The binder, an antibody Fv, covers a stretch of helix and loop on a helix-turn-helix domain-containing protein from Pedobacter, where charged side chains lie among hydrophobic ones. Every structure and outcome here is computed, and nothing has been measured.

Target sequence: MGEEMHYQLISERIRLKRIQLEITQEKMAAELKISISTYSKNEKNAKDIPLERFFHIAQLLDFPVEEIISQ

Starting design: VH: QVQLQESGPGLVKPSETLSLTCTVSGGSIDSRYLSWIRQPPGKGLEWIGYILNSTITYYNPSLKSRVTISVDTAKNQFSLNLNSVTAADTAVYYCARGTYKEEKKKGGPKRKRVWGQGTPVTVSS VL: DIVMTQSPLSLPVTPGEPASMSCRSSQSLSESDGIDFLDWYLQKPGQSPQLLIYLGSHRASGVSDRFSGSGSGTNFTLKISRVEAEDVGVYYCMQIMQDPRTFGPGTKVDIK

Modelled complex:
């Protein structure tokens, strides 16, 4: 399934960028005003990230959306 | 090559404000992690605070009411203001900039952290 | 705040021999996916700190493979396989798991 593998790539890109910026999941959750559990689930399952939250994550990481979703 | 240099007064009177500037050269100040650290004489390192993405600041709670970190992107500088200083604020002050490197599969991730050389500040009458 | 402790505080070494030092934290520095938010720095005499190891075990750019980091959770170790004179200085661990970021008190490595 190409679509599922693409969402896993998006999840990994978000995770790696966050780690590169030295930001914990707890810090991301605080900035997004969500629980740590919710952020952790979203990071692992990018397909479940609400659209508004996805753009907020991209902004926090300074990671252009087109680079996150590109194949 | 990116370099950081602290500047400001080396001597500050008690109750006044300590103001330091970190000038970045050899690269733009587009890092997402800009921080200040200090080291009192004969003691270890103490993290003061950082600014992330030019808008998100975090300060050590022991200093929170007295400290401000700010960025001037046009001058490629970021600054520290510490109000109402006492002798306990005597230290060497460092600025630092976090930088990530492109991930390489075989070499693993690489990270650089660049610190200034430090500037000694004495709080004394 | 996460309290960091280091042992030993003073580590006399002989050039050519191995050295080892530890860092403990009052809370876990590991996320559930195994990432350790712990860095090691060396401050040589008269210099600013330099990054040696990040995220528990990764060597920073330009750092000799004589240095290695290991551990997880609340207990971390820095090893030098063969000490050289240029390794003299104070070694600090720093946690980046929570704000405020906090340093350990340092391990002073000195030649006997």
């Amino acid at each position: 399934m190409g679509e599922e593998m693409h969402y896993q790539l998006i999840s990994e890109r978000i995770r790696l960028k966050r780690i590169q910026l030295e930001i914990t999941q707890e810090k991301m959750a605080a900035e997004l005003k969500i629980s740590i559990s919710t952020y952790s689930k979203n990071e692992k399952n990018a397909k479940d990230i609400p659209l508004e939250r996805f753009f907020h994550i991209a902004q926090l990481l300074d990671f252009p959306v087109e680079e996150i979703i590109s194949q | 090559q990116v370099q950081l240099q602290e500047s400001g007064p080396g001597l500050v009177k008690p109750s006044e404000t300590l103001s330091l500037t970190c000038t970045v050269s050899g690269g733009s100040i587009d890092s997402r992690y800009l921080s200040w650290i200090r080291q009192p004489p004969g003691k270890g390192l103490e993290w003061i605070g950082y600014i992330l993405n030019s808008t998100i600041t975090y300060y050590n709670p022991s200093l929170k009411s007295r400290v401000t970190i700010s960025v001037d992107t046009a001058k490629n500088q970021f600054s520290l203001n510490l109000n109402s200083v006492t002798a306990a604020d005597t230290a060497v002050y460092y600025c630092a900039r976090g930088t990530y490197k492109e991930e390489k599969k075989k070499g693993g991730p690489k990270r650089k952290r660049v610190w200034g050389q430090g500037t000694p500040v004495t709080v004394s009458s | 705040d996460i309290v960091m402790t280091q042992s030993p505080l003073s580590l006399p070494v002989t050039p050519g021999e191995p050295a080892s030092m530890s860092c403990r934290s009052s809370q876990s520095l590991s996320e559930s996916d195994g990432i350790d938010f712990l860095d090691w720095y060396l401050q040589k005499p008269g210099q600013s700190p330099q990054l040696l190891i990040y995220l528990g075990s990764h060597r920073a750019s330009g750092v000799s493979d004589r240095f290695s980091g290991s551990g997880s959770g609340t207990n971390f170790t820095l090893k030098i396989s063969r000490v050289e004179a240029e390794d003299v200085g104070v070694y600090y661990c720093m946690q980046i798991m929570q704000d405020p970021r906090t340093f350990g008190p340092g391990t002073k490595v000195d030649i006997k």

Numbering runs sequentially along each chain. Binder residues are labelled heavy-chain or light-chain; all others belong to the target. At the start, the heavy chain touches Lys17, Ile19 through Ile23, Glu31 and Leu60, while the light chain reaches from Arg15 to Lys27. Each design is made from, and compared with, the best so far, called the reference.

## Design 1

Arginine goes in place of heavy-chain Asp30, which has no stable contact, and isoleucine in place of heavy-chain Leu52, which rests on Ile23. Does this compromise predicted binding relative to the starting design?

Result: No, it is a predicted improvement, and this becomes the reference. The pose shifts, and the isoleucine touches both Leu21 and Ile23, while the arginine finds no partner. Broader hydrophobic contact may explain the gain, though neither edit is tested alone.

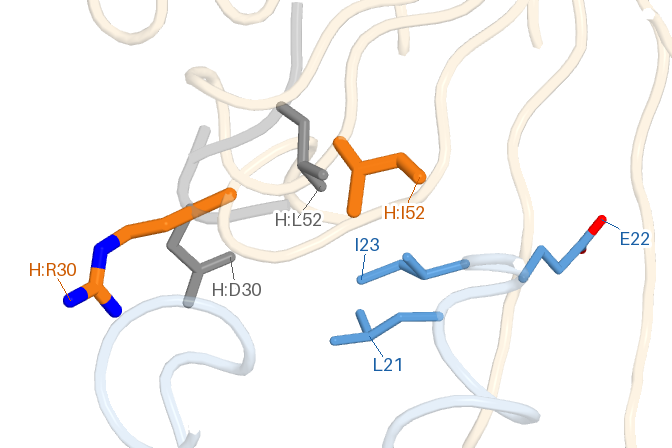
Heavy-chain isoleucine in place of Leu52 and arginine in place of Asp30, with target Leu21, Glu22 and Ile23 (old side chains gray, new orange, target blue). These views use one predicted model apiece and draw its polar contacts as dashes; the text goes by what most predictions agree on, which may be fewer bonds.

## Design 2

Heavy-chain Ser31 hydrogen-bonds to Asp62. Does aspartate in its place do anything to predicted binding?

Result: Yes, it weakens predicted binding. The hydrogen bond gives way to neighboring negative charges, which probably repel in this setting.

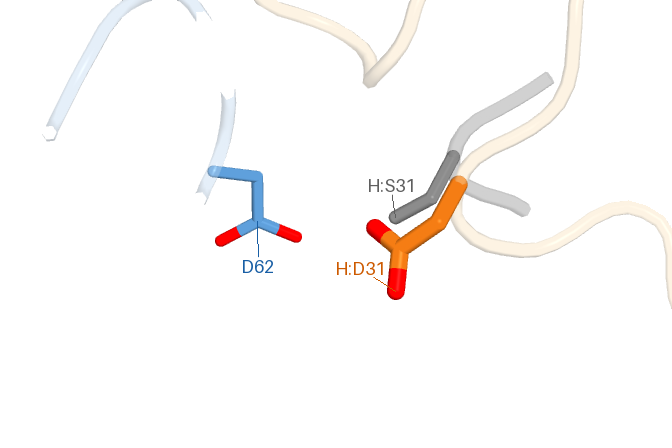
Aspartate in place of heavy-chain Ser31, with target Asp62.

## Design 3

Light-chain Leu55 lies against Ile19. Can you tell whether valine in its place compromises modelled binding?

Result: Yes, modelled binding is compromised. Valine only grazes Ile19, probably because it is too short, and light-chain Phe37 also loses touch with that residue.

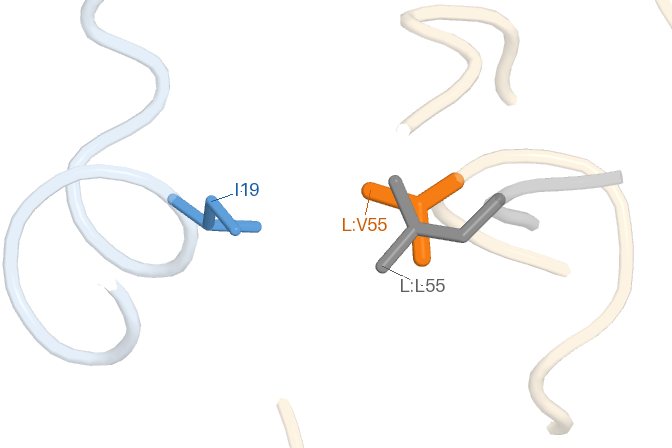
Valine in place of light-chain Leu55, with target Ile19.

## Design 4

Serine goes in place of heavy-chain Ile56, which contacts Lys27 and Leu60. Glutamate goes in place of light-chain Asp33, salt-bridged to Arg15, and valine in place of light-chain Ile35, which brushes Arg15 and Ile19. Is predicted binding compromised?

Result: Yes, the prediction is worse. In a shifted pose, glutamate pairs with Lys44 and valine meets Ile19, but serine holds nothing and heavy-chain Ile52 leaves Leu21 and Ile23. Lost hydrophobic packing is a plausible cause.

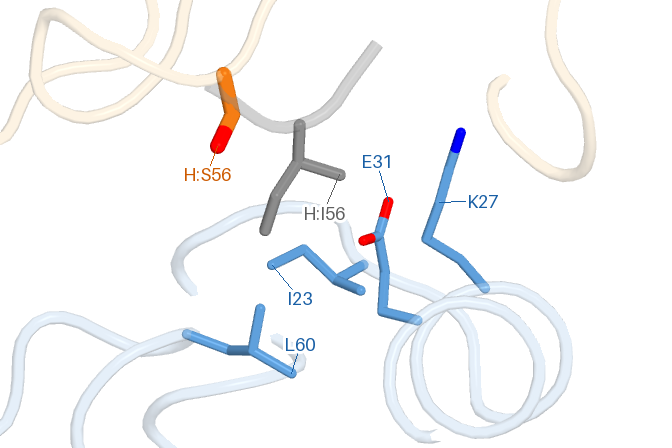
Serine in place of heavy-chain Ile56, with target Ile23, Lys27, Glu31 and Leu60.

## Design 5

Arginine goes in place of heavy-chain Tyr33, which rests on Glu22. Serine goes in place of light-chain Asp99, loosely near Thr24, Glu26 and Lys27, and glutamine in place of light-chain Arg101, hydrogen-bonded to the Glu22 backbone. Does predicted binding change at all?

Result: Yes, it is predicted to weaken. The pose moves, and the new arginine gains a salt bridge to Glu22 and hydrogen bonds to the Leu21 and Glu22 backbone. Both light-chain positions lose contact, which may outweigh those gains.

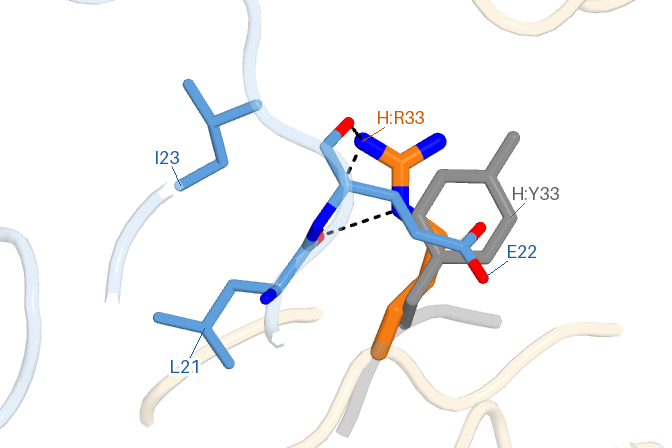
Arginine in place of heavy-chain Tyr33, with target Leu21, Glu22 and Ile23.

## Design 6

Light-chain Ile35 only skims Arg15 and Ile19. Would you expect leucine in its place to compromise binding?

Result: No, predicted binding is about the same, and the reference stays. Leucine touches the same residues just as lightly, suggesting that the position tolerates either shape.

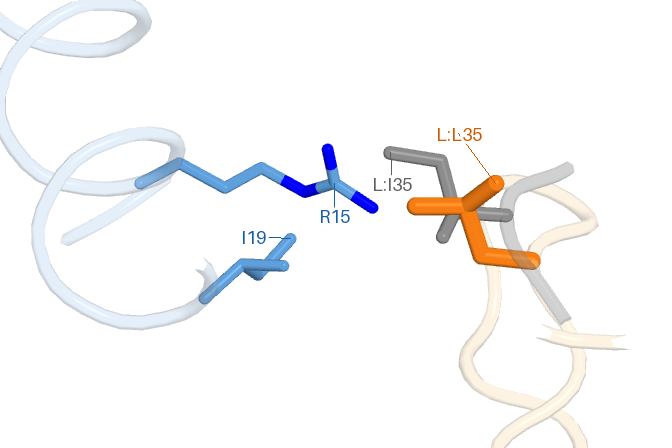
Leucine in place of light-chain Ile35, with target Arg15 and Ile19.

## Design 7

Isoleucine goes in place of heavy-chain Asn53, which touches Leu21 and hydrogen-bonds to the Leu60 backbone. Serine goes in place of heavy-chain Tyr100, which leans on Gln20. Does the pair compromise predicted binding?

Result: Yes, it does in the model. The pose shifts and serine still touches Gln20, but isoleucine sits against Asp62. Its side chain cannot hydrogen-bond, which may contribute.

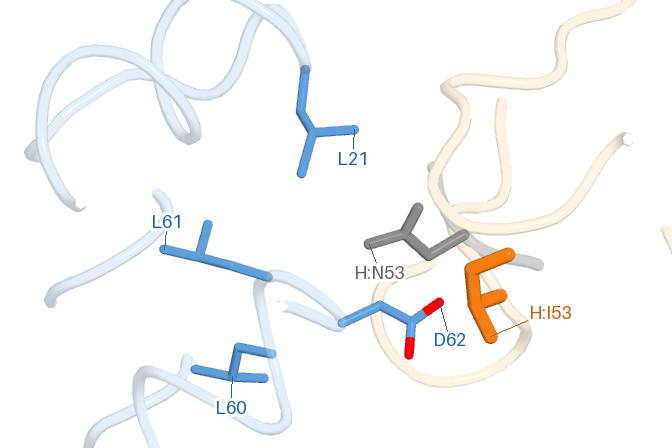
Isoleucine in place of heavy-chain Asn53, with target Leu21, Leu60, Leu61 and Asp62.

## Design 8

Threonine goes in place of light-chain Ser32, which grazes Lys44, and proline in place of light-chain Gln98, which grazes Thr24 and Glu26. Asparagine goes in place of light-chain Arg101, bonded to the Glu22 backbone. Do these edits affect predicted binding?

Result: Yes, predicted binding is far weaker. The pose changes, and none of the new residues keeps a stable contact. Asparagine may be too short to reach Glu22, and proline may distort the loop.

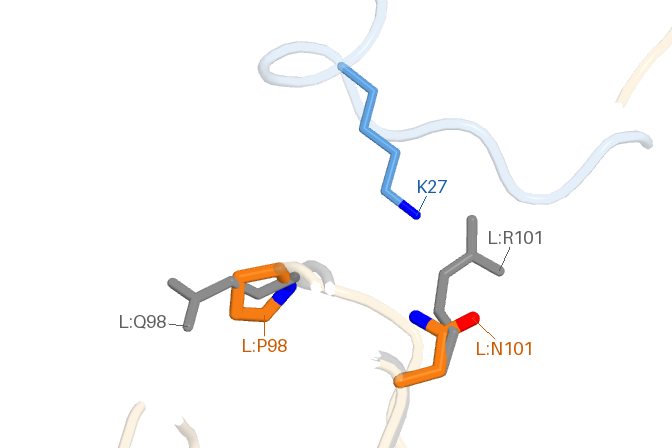
Light-chain proline in place of Gln98 and asparagine in place of Arg101, with target Lys27 and the old binder overlaid on the new pose.

## Design 9

Phenylalanine goes in place of heavy-chain Tyr33, which contacts Glu22, and tyrosine in place of light-chain Phe37, which contacts Ile19. Can you tell whether modelled binding suffers?

Result: Yes, modelled binding suffers. Phenylalanine stays on Glu22, while tyrosine trades Ile19 for a hydrogen bond to Arg18. Light-chain Glu31 loses its salt bridge to Arg18, and light-chain Asp33 switches from Arg15 to Arg18. That reshuffling may be the cost.

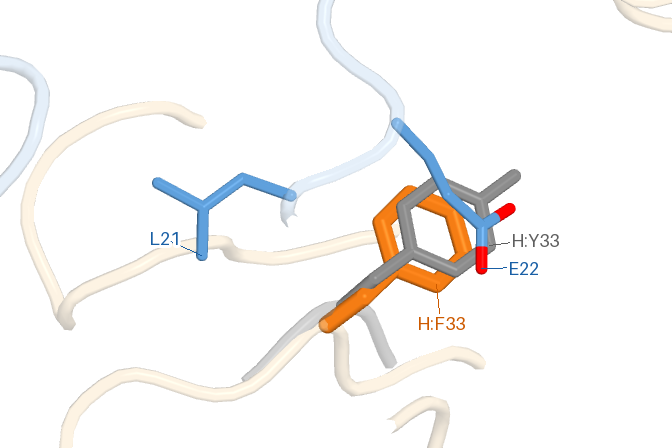
Phenylalanine in place of heavy-chain Tyr33, with target Leu21 and Glu22.

## Design 10

Glutamate goes in place of heavy-chain Tyr50, which brushes Lys27, and of light-chain Asp99, which brushes Thr24, Glu26 and Lys27. Alanine goes in place of light-chain Asp33, salt-bridged to Arg15. Is predicted binding compromised relative to the reference?

Result: Yes, it is predicted to be poorer. Alanine gives up the salt bridge, and neither glutamate pairs with Lys27, so the loss probably goes unrepaid.

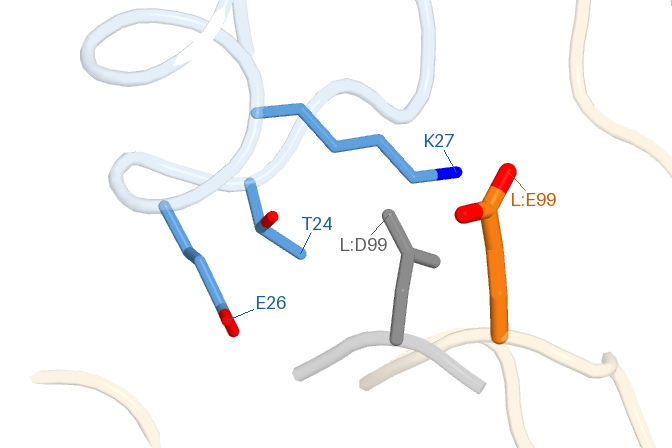
Glutamate in place of light-chain Asp99, with target Thr24, Glu26 and Lys27.

## Design 11

Valine goes in place of heavy-chain Asn53, which contacts Leu21 and the Leu60 backbone, and arginine in place of heavy-chain Lys104, which has no stable contact. Glutamine goes in place of light-chain Asp33, the partner of Arg15. Does this do anything to predicted binding?

Result: Yes, it greatly weakens predicted binding. Valine lies against Asp62, arginine stays free, and glutamine hydrogen-bonds to Arg15 and touches Lys44. Losing both a backbone hydrogen bond and a charge pair may account for the drop.

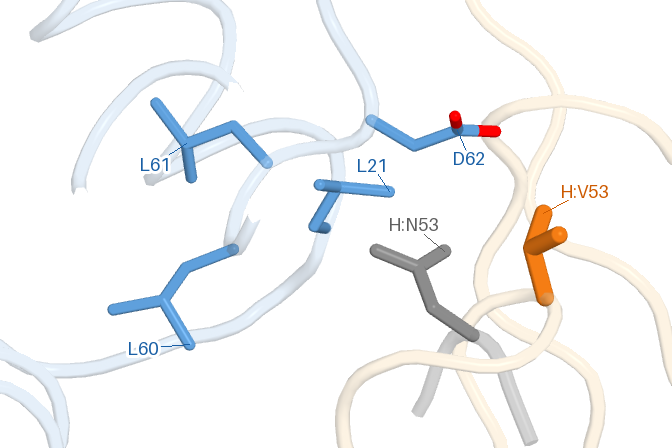
Valine in place of heavy-chain Asn53, with target Leu21, Leu60, Leu61 and Asp62.

## Design 12

Aspartate goes in place of heavy-chain Ser31, hydrogen-bonded to Asp62, and valine in place of heavy-chain Tyr33, which rests on Glu22. Glycine goes in place of heavy-chain Thr99, which has no stable contact. Would you expect binding to be compromised?

Result: No, predicted binding strengthens, making this the reference. Aspartate pairs with Lys17, valine touches Leu21 and Glu22, and the glycine backbone hydrogen-bonds to Glu22. The aspartate was unfavorable alone, so the gain seems to need one or both smaller residues, which may let the loops settle differently.

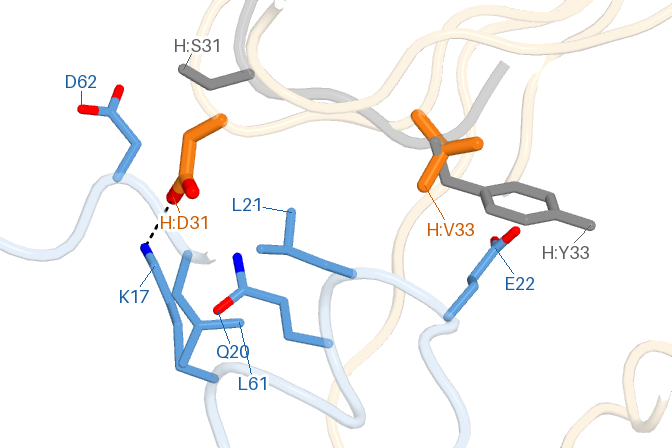
Heavy-chain aspartate in place of Ser31 and valine in place of Tyr33, with target Lys17, Leu21, Glu22 and Asp62.

## Design 13

Histidine goes in place of heavy-chain Tyr58, which skims Lys27. Leucine goes in place of heavy-chain Tyr100, which touches Glu22 and bonds backbone to backbone with Gln20. Do these edits compromise predicted binding?

Result: Yes, the prediction worsens. Histidine still skims Lys27, and leucine keeps the backbone bond while moving onto Ile19 and Gln20. Heavy-chain Asp31 now lies near Asp62, a possible repulsion, but the contacts give no clear explanation.

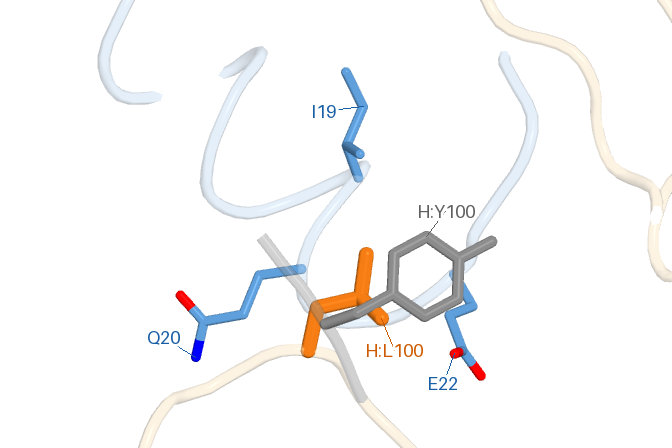
Leucine in place of heavy-chain Tyr100, with target Ile19, Gln20 and Glu22.

## Design 14

Light-chain Phe37 now rests on Thr24. Does tryptophan in its place do anything to predicted binding?

Result: Yes, it strengthens predicted binding, and this becomes the reference. Tryptophan spans Glu22, Ile23 and Thr24, so its larger ring probably covers the loop better. Light-chain Asp33 also gains a salt bridge to Arg18 as light-chain Glu31 loses its own.

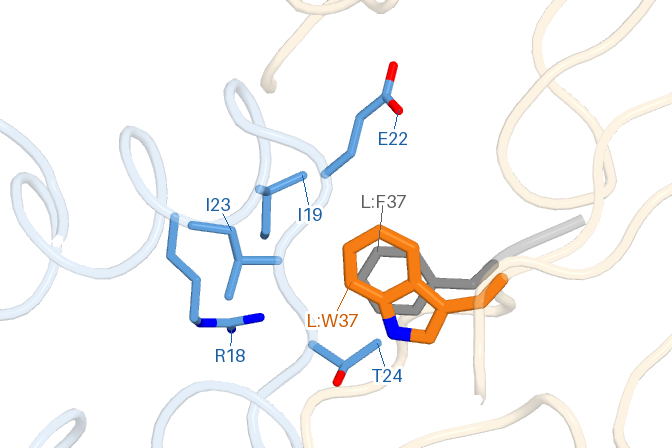
Tryptophan in place of light-chain Phe37, with target Glu22, Ile23 and Thr24.

## Design 15

Asparagine goes in place of heavy-chain Tyr50, which grazes Lys27, and leucine in place of heavy-chain Asn53, which now touches Asp62 and hydrogen-bonds to the Leu61 backbone. Proline goes in place of light-chain Leu55, which grazes Ile19. Can you tell whether modelled binding is compromised?

Result: Yes, modelled binding is much worse. Asparagine and proline make no stable contact, and leucine touches Leu21 and Asp62 without the hydrogen bond. Heavy-chain Thr55 and heavy-chain Ile56 both let go of Leu60, suggesting that this loop loosens.

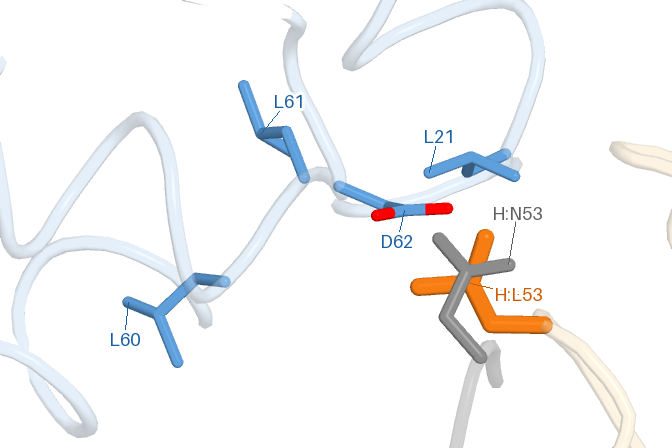
Leucine in place of heavy-chain Asn53, with target Leu21, Leu60, Leu61 and Asp62.

## Design 16

Glutamate goes in place of heavy-chain Asp31, now loosely near Lys17, Leu21 and Asp62, and lysine in place of heavy-chain Arg113, salt-bridged to Glu22. Tyrosine goes in place of light-chain Glu31, which touches Thr24 and Gln25 and bonds to the Gln25 and Glu26 backbone, close to the charge of Glu26. Is predicted binding compromised?

Result: Yes, the predicted loss is large. Lysine keeps the salt bridge, and glutamate pairs with Lys17 but approaches Asp62. Tyrosine still meets Gln25 and Glu26 but gives up Thr24 and the Gln25 hydrogen bond. These changes hardly explain so steep a fall.

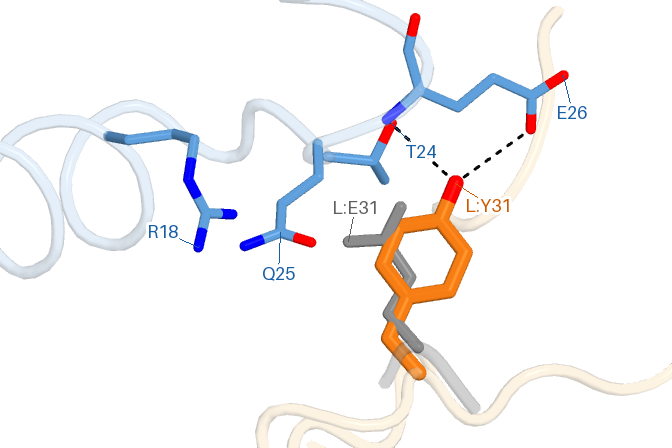
Tyrosine in place of light-chain Glu31, with target Thr24, Gln25 and Glu26.

## Design 17

Heavy-chain Ile56 sits against the target's Ile23, Glu31 and Leu60. Does methionine in its place affect predicted binding at all?

Result: Not really; the prediction is about level, and the reference stays. Methionine keeps those contacts and adds Lys27, suggesting that either hydrophobic side chain serves.

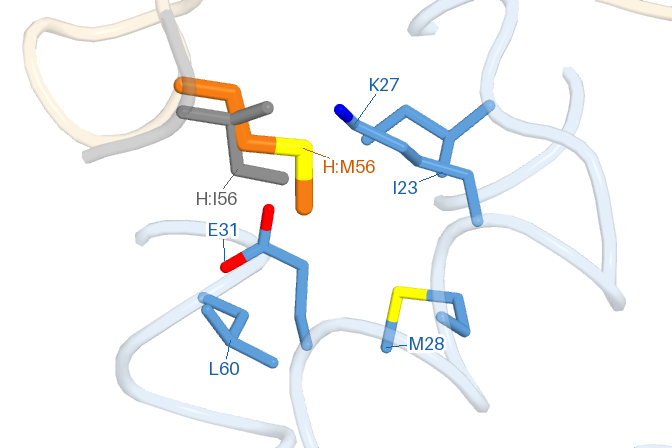
Methionine in place of heavy-chain Ile56, with target Ile23, Lys27, Glu31 and Leu60.

## Design 18

Leucine goes in place of heavy-chain Gly98, which brushes Glu22, and phenylalanine in place of heavy-chain Tyr100, which contacts Gln20. Proline goes in place of light-chain Ile96, which brushes Glu22 and Thr24. Would you expect binding to be compromised?

Result: Yes, predicted binding declines. Phenylalanine loses Gln20, and proline only grazes Thr24. Leucine presses on Glu22, while heavy-chain Val33 and heavy-chain Gly99 lose their hold on it, perhaps through crowding.

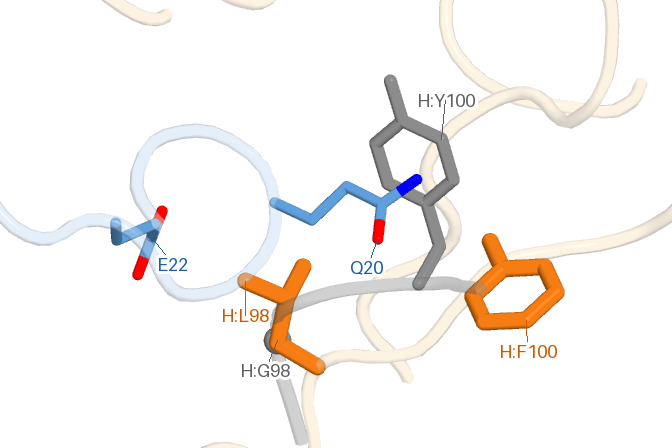
Heavy-chain phenylalanine in place of Tyr100 and leucine in place of Gly98, with target Gln20 and Glu22.

## Overall

Design 14 is the best, with a confidently modelled interface and far better predicted binding than the start. It carries the edits of designs 1, 12 and 14: heavy-chain Arg30, Asp31, Val33, Ile52 and Gly99, and light-chain Trp37.

Final design: VH: QVQLQESGPGLVKPSETLSLTCTVSGGSIRDRVLSWIRQPPGKGLEWIGYIINSTITYYNPSLKSRVTISVDTAKNQFSLNLNSVTAADTAVYYCARGGYKEEKKKGGPKRKRVWGQGTPVTVSS VL: DIVMTQSPLSLPVTPGEPASMSCRSSQSLSESDGIDWLDWYLQKPGQSPQLLIYLGSHRASGVSDRFSGSGSGTNFTLKISRVEAEDVGVYYCMQIMQDPRTFGPGTKVDIK

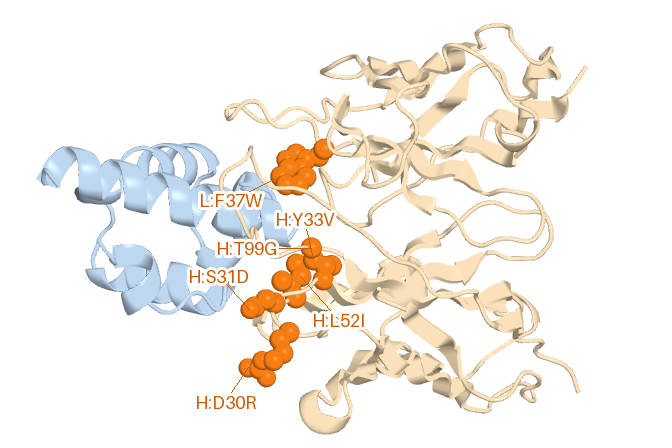
The final complex, target pale blue and binder pale orange, with side chains that differ from the start as orange spheres.

The predictions favor a binder centered on Glu22, with salt bridges from heavy-chain Arg113 and light-chain Arg101 and a backbone hydrogen bond from heavy-chain Gly99. Around it, they favor compact hydrophobic residues at heavy-chain 33 and 52 against Leu21, isoleucine or methionine at heavy-chain 56 against Ile23 and Leu60, and tryptophan at light-chain 37 across Glu22 to Thr24.

At the edges, the preferred design offers heavy-chain Asn53 and Thr55 to the backbone of Leu61 and Leu60, and heavy-chain Tyr100 to Gln20. Acidic light-chain residues 31, 33 and 99 meet the Gln25–Glu26 backbone, Arg18 and Lys27 respectively.

The predictions disfavor shortening light-chain Leu55 and placing an acid beside Asp62 without a compensating partner. Hydrophobic residues at heavy-chain 53, serine at heavy-chain 56, and replacements for heavy-chain Tyr100, light-chain Asp33 or light-chain Arg101 also look best avoided, though these appear only alongside other edits.